Interviewer: The target is 4-carboxymuconolactone decarboxylase from Actinomycetota: MSDPVHDAGMAVRREVLGDAHVDSAIERTTDFTAPFQDFITRYAWGGVWTRDGLDRRTRSAVTLATLTSLGRENEIAMHVRAALRNGLTREEIAEVLLHTSVYAGVPAANAAFAIAQEALDEEGAGT

The starting nanobody, numbered sequentially, is: EVQLVESGGGQVETGGSLRLSCQASGSDFSIYIMAWFRQRPGKEREFVATISQRRGIPTYGSSVKGRFTISRDNAKSTVYLQMNSLKPEDTAVYYCYAYNMKSDSWGQGTQVTVSS

Predicted structure:
């Protein structure tokens, strides 16, 4: 019997990040990375993203602000697309990054805006 | 520890509908994330749907999205699964599941049979 928290987490993960992203991550999983992939699916997706203390829109905004502030450029594009799935508009994503610049600094926000614009253009949300 | 009892299973023809209920007792229902799982004949138990504690934010498995609806009534300590447009492949034992950061619990299951 599969772990129910893992399975619920995987369903949430797919809804937030998209099936194509998750399928690619699963395909890239190796014996070395498998315990970590299991952990993030159970802990982050099954344990945190499933909770309703914050709605998914708010969770996406916090995520974008955190990634921007930490300079996690590789993850920003993915979470811009996730924010659209969670119901943020292009304008709201811009407001999150703008607000983040006040506290995390202009260089980090400038990088995040560039990444976000490219991701949004690819999704067609700006047309 | 929360105890869960499913009801509402039965036999129905392809295209039909059923509504499953899961009654909780023994603990504060509103602190649990609630979920439905199913086990089809000869297969491992699979995820069907989950719903958050108070806001009722649902997530669905791909095979049931658009056909099934999970809901909850915290005043009655009950979670529901409305199953529409049923197919023979929906035949399974359906299990209610509750969890939070500290504990989890399974129901005993209720049989759903969808005939051709």
């Amino acid at each position: 019997m599969s772990d129910p928290v893992h399975d619920a987490g995987m369903a949430v993960r797919r809804e937030v990040l998209g099936d194509a992203h998750v399928d690619s991550a699963i395909e890239r999983t190796t014996d070395f990375t498998a315990p970590f992939q299991d952990f993030i699916t159970r802990y982050a997706w099954g344990g945190v993203w499933t909770r309703d203390g914050l709605d998914r829109r708010t969770r996406s905004a916090v995520t974008l602000a955190t990634l921007t502030s930490l300079g996690r450029e590789n993850e920003i594009a993915m979470h811009v697309r996730a924010a659209l799935r969670n119901g943020l508009t292009r304008e709201e994503i811009a407001e999150v990054l703008l607000h983040t610049s006040v506290y995390a600094g202009v260089p980090a926000a400038n990088a995040a805006f560039a990444i976000a614009q490219e991701a949004l253009d690819e999704e067609g949300a700006g047309t | 520890e929360v105890q869960l009892v499913e009801s509402g299973g039965g036999q129905v023809e392809t295209g039909g509908s059923l509504r499953l209920s899961c009654q909780a007792s023994g603990s504060d229902f509103s602190i649990y994330i609630m979920a439905w799982f199913r086990q089809r004949p000869g297969k491992e138990r699979e995820f069907v749907a989950t719903i958050s504690q108070r806001r009722g934010i649902p997530t669905y498995g791909s095979s049931v999205k658009g056909r099934f609806t999970i809901s909850r009534d915290n005043a009655k300590s009950t979670v529901y699964l409305q199953m529409n447009s049923l197919k023979p492949e929906d035949t399974a034992v359906y299990y209610c599941y509750a969890y939070n950061m500290k504990s989890d619990s399974w129901g005993q299951g209720t049989q759903v049979t969808v005939s051709s």

Designer: All structures and binding effects here are computed, not measured.

Interviewer: What do Arg55Gly and Thr59Pro do in the binder's CDR2?

Designer: They bring a large predicted loss, so the start remains the template. Arg55 hydrogen-bonds to target Asp52, and Thr59 to target Glu15 and Arg56, but the mutant has no reliable pose. Glycine loosens a backbone and proline restricts it, so either might disturb the loop.

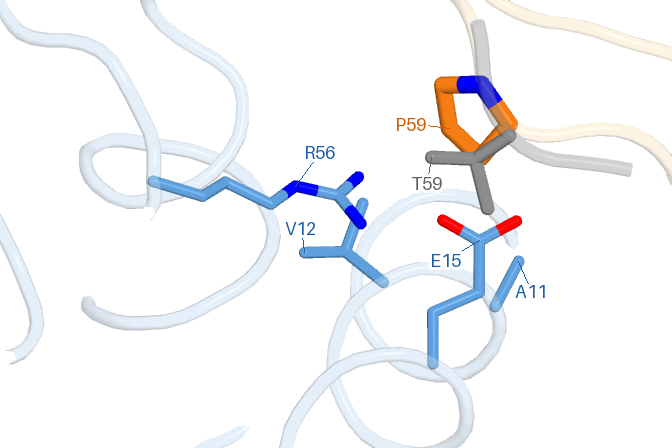
Thr59Pro beside target Ala11, Val12, Glu15 and Arg56, with the old side chain gray, the new orange and the target blue. Dashes in these pictures mark polar contacts in a single prediction; the text follows the consensus of the predictions, so the two can differ.

Interviewer: And Arg55Met with Thr59Ala?

Designer: This pair is predicted to strengthen binding and becomes the template. Met55 keeps a backbone hydrogen bond to target Asp52 and adds contact with Asp55. Ala59 gives up threonine's hydrogen bonds but still touches target Ala11 and Val12. Binder Ser52, Pro58 and Tyr60 gain hydrogen bonds to target Asp52, Arg56 and Glu15, respectively. The loop may settle better, though neither mutation can take sole credit.

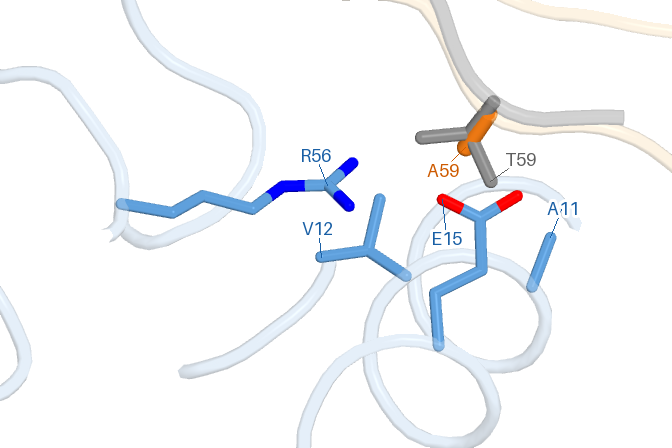
Thr59Ala near target Ala11, Val12, Glu15 and Arg56.

Interviewer: What about Gln53Arg in CDR2 with Met101Glu in CDR3?

Designer: Predicted binding weakens greatly. Glu101 forms a salt bridge with target Arg51, which methionine only grazed. But Arg53 loses glutamine's hydrogen bond to the target Asp52 backbone and puts positive charge near that same Arg51. Binder Tyr99 also loses its hydrogen bonds. Repulsion and lost contacts may outweigh the bridge.

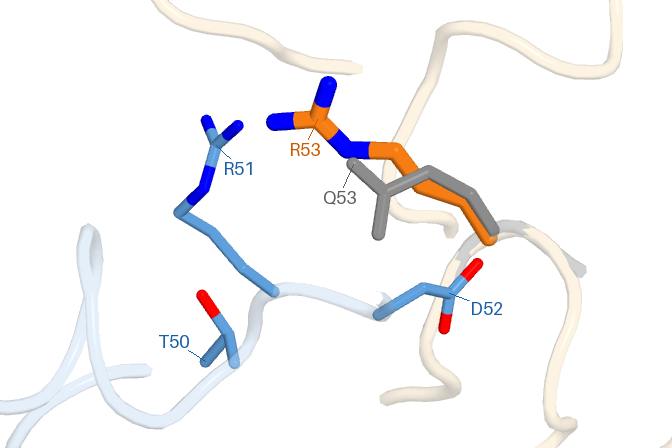
Gln53Arg beside target Thr50, Arg51 and Asp52.

Interviewer: How do Met55Lys and Ala59Phe fare?

Designer: The result is a predicted loss. Lys55 keeps the backbone bond to target Asp52 but loses contact with Asp55, despite their opposite charges. Phe59 trades target Ala11 for Glu15 and Arg56, whose charges may suit an aromatic ring poorly here.

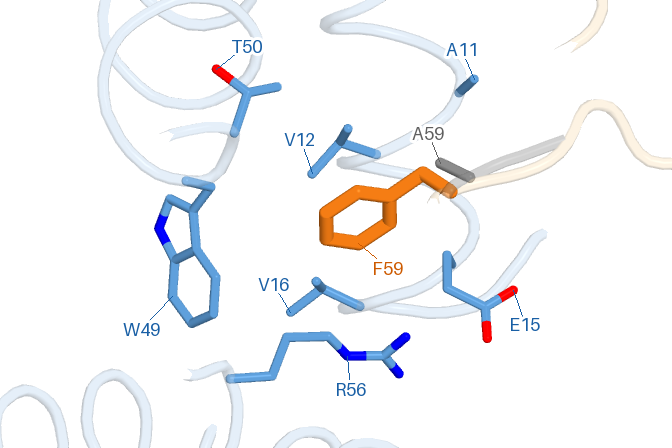
Ala59Phe among target Ala11, Val12, Glu15 and Arg56.

Interviewer: And Arg54His with Ile57Glu, also in CDR2?

Designer: They are predicted to weaken binding sharply. In the template, Arg54's backbone bonds to target Asp52, while Ile57 rests against target Asp55 and Arg56. The mutant cannot be placed confidently. Removing a positive charge and adding a negative one near two aspartates is a plausible cause.

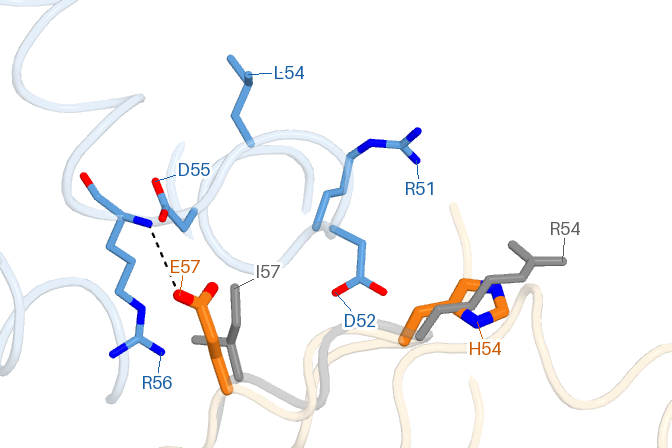
Ile57Glu and Arg54His near target Asp52, Asp55 and Arg56.

Interviewer: What does Tyr97Arg do alone?

Designer: It gives a large predicted loss. Tyr97, at the base of CDR3, lies against target Pro4, and with arginine no dependable pose emerges. A charged group is probably a poor neighbour for proline's nonpolar ring.

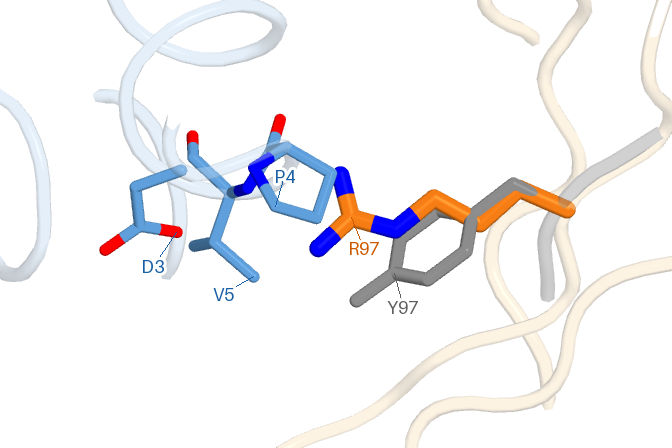
Tyr97Arg, overlaid on the template's pose, near target Asp3, Pro4 and Val5.

Interviewer: And Tyr99Arg, further along CDR3?

Designer: That is a predicted gain, and the template takes Arg99. Like tyrosine, it touches target Val5 and hydrogen-bonds to Thr50 and the Gly46 backbone. Elsewhere, binder Lys65 gains contact with target Glu15, while binder Phe37 and Ala59 lose target Asp7 and Ala11, respectively. These shifts do not clearly explain the improvement.

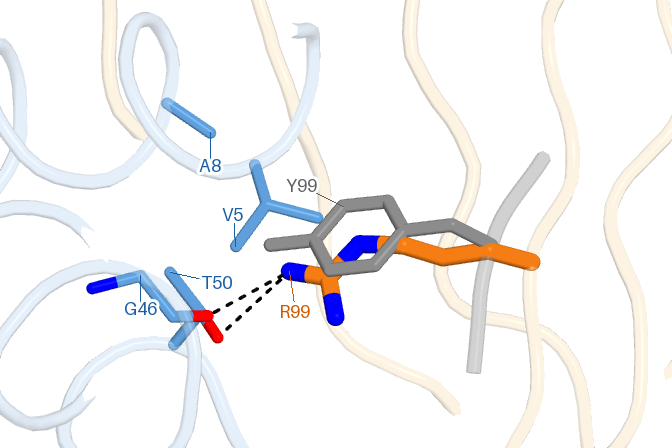
Tyr99Arg beside target Val5, Gly46 and Thr50.

Interviewer: What happens with Ile33Gln in CDR1 and Ala59Thr?

Designer: Predicted binding falls steeply, with no trustworthy pose. Ile33 touches target Thr50 in the template, and Ala59 touches target Val12. Glutamine makes the first contact more polar, and threonine may undo the loop's earlier adjustment. Threonine allowed a pose in the starting design, so it seems an incomplete explanation.

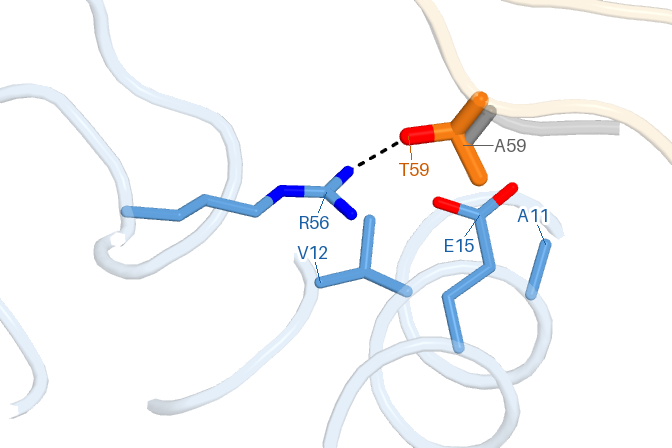
Ala59Thr near target Ala11, Val12, Glu15 and Arg56.

Interviewer: And Ile33Phe with Pro58Asp in CDR2?

Designer: The predicted loss is large, and the pose is uncertain. Phenylalanine could crowd target Thr50, where isoleucine fits. Aspartate removes the rigidity of Pro58, which may position its backbone for the hydrogen bond to target Arg56. The two effects cannot be separated.

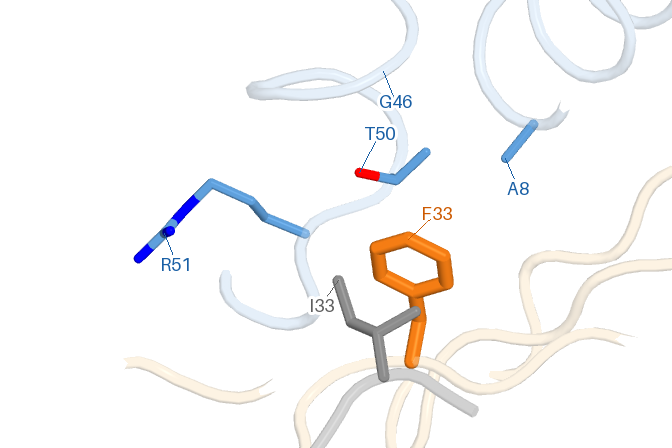
Ile33Phe near target Ala8, Gly46, Thr50 and Arg51.

Interviewer: What about Met55Ile by itself?

Designer: It is predicted to weaken binding. Met55 now lies along target Asp52, Gly53 and Asp55, whereas isoleucine keeps only Asp52, including the backbone bond. A flexible, unbranched and uncharged side chain seems to follow this target loop best.

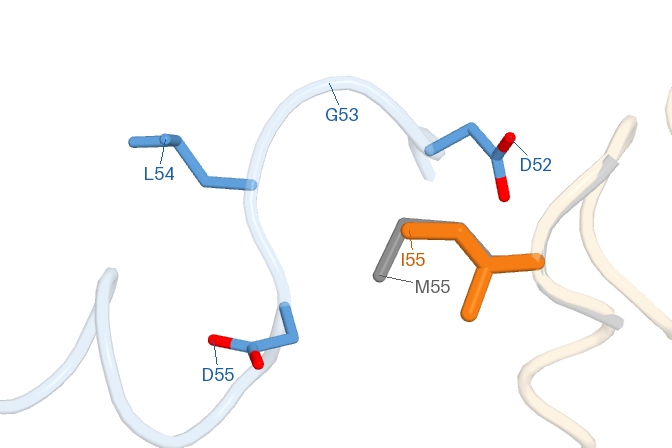
Mutation Met55Ile beside target Asp52, Gly53, Leu54 and Asp55.

Interviewer: How about Ser52Lys in CDR2 with Arg99Lys?

Designer: Together they cause a large predicted loss, leaving no convincing pose. Binder Ser52 hydrogen-bonds to target Asp52, and lysine may be too long for that spot despite its complementary charge. Lys99 might also fail to reproduce arginine's bonds to target Gly46 and Thr50.

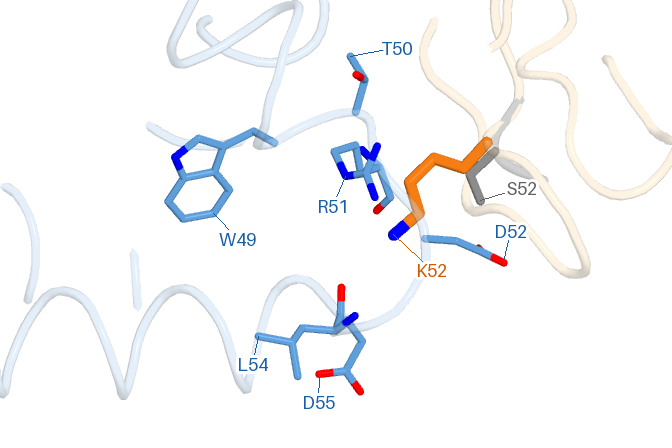
Ser52Lys, overlaid on the template's pose, near target Thr50, Arg51, Asp52 and Asp55.

Interviewer: And Gln53Glu with Ile57Gln?

Designer: Binding is predicted to weaken substantially. Gln57 keeps isoleucine's contacts and adds hydrogen bonds to target Asp52 and the Arg56 backbone. However, Glu53 loses glutamine's bond to the Asp52 backbone and brings negative charge close to that aspartate. With both target Arg51 and Asp52 nearby, binder position 53 may need to stay neutral.

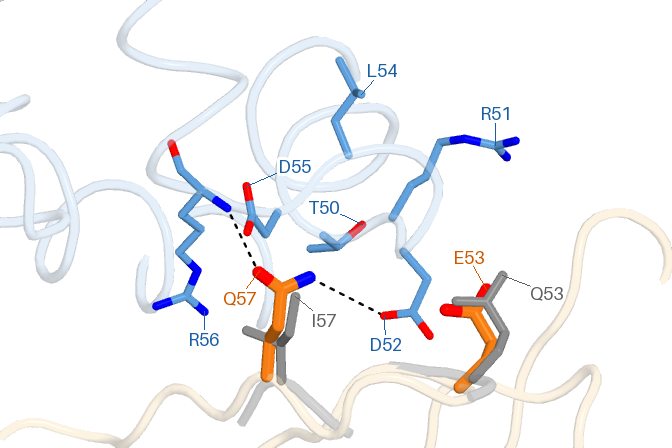
Ile57Gln and Gln53Glu near target Arg51, Asp52, Asp55 and Arg56.

Interviewer: What does Tyr97Asn do?

Designer: It produces a large predicted loss, with no reliable placement. Asparagine is small and polar, and probably cannot replace tyrosine's ring against target Pro4.

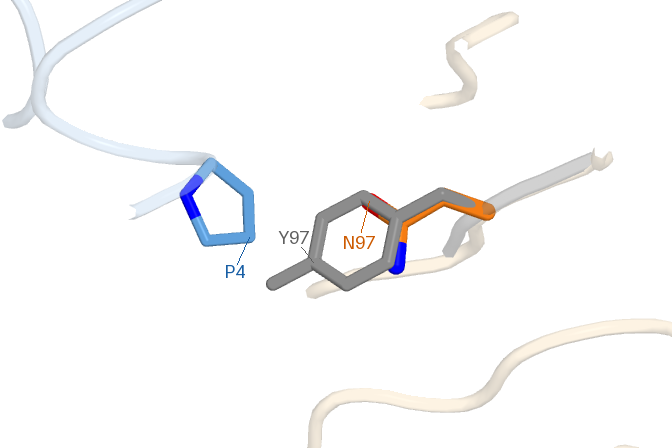
Tyr97Asn, overlaid on the template's pose, beside target Pro4.

Interviewer: And Tyr97Val with Arg99Trp?

Designer: They yield a predicted gain and both enter the template. Val97 hardly reaches target Pro4, but Trp99 covers Pro4, Val5, Ala8 and Thr50, without arginine's hydrogen bonds. Binder Met101 gains target Val5, while binder Ile33 loses target Thr50 and binder Gln53 loses its bond to target Asp52. Tryptophan's broad ring may take over tyrosine's role on this largely nonpolar patch, though neither mutation appears alone.

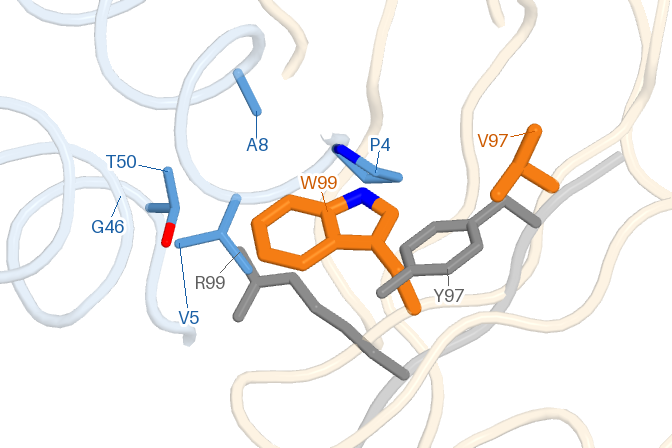
Arg99Trp and Tyr97Val near target Pro4, Val5, Ala8 and Thr50.

Interviewer: What about Gly56Pro in CDR2 with Asn100Arg in CDR3?

Designer: Predicted binding drops markedly. Gly56 only brushes target Asp52, and proline makes no lasting contact. Arg100, like asparagine, just grazes target Val5. Binder Ser52 loses its hydrogen bond to target Asp52, so proline may distort CDR2, but the direct contacts explain little.

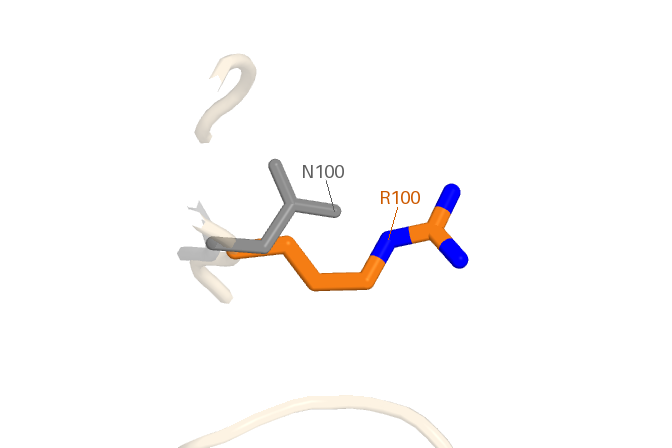
Asn100Arg, with no target residue close enough to draw.

Interviewer: Which design is best overall?

Designer: The one carrying Arg55Met, Thr59Ala, Tyr97Val and Arg99Trp, with a confidently modelled interface and a large predicted gain over the start: EVQLVESGGGQVETGGSLRLSCQASGSDFSIYIMAWFRQRPGKEREFVATISQRMGIPAYGSSVKGRFTISRDNAKSTVYLQMNSLKPEDTAVYYCVAWNMKSDSWGQGTQVTVSS

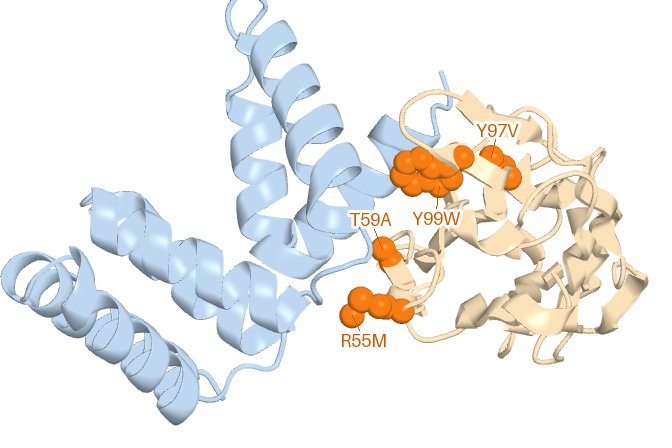
The final complex, with the target pale blue, the binder pale orange and side chains differing from the start as orange spheres.

Interviewer: What does this target want from a binder?

Designer: The predictions favor nonpolar cover for the target helix bearing Pro4, Val5, Ala8 and Ala11, supplied by binder Trp99, Met101, Phe37, Phe47 and Trp106. Against target Asp52 through Arg56, they favor a CDR2 with small, polar Ser52, neutral Gln53, flexible Met55 and nonpolar Ile57, anchored by backbone hydrogen bonds from positions 54, 55 and 58. Binder position 59 does best small, while Tyr60's backbone and Lys65's positive charge engage target Glu15.

They disfavor polar or charged replacements at binder position 97 and isoleucine at 55. Evidence from paired mutations, which is less certain, also argues against charge at 53, bulk at 52 or 59, and adding or removing prolines in CDR2. An extra salt bridge or hydrogen bond does not ensure a predicted gain.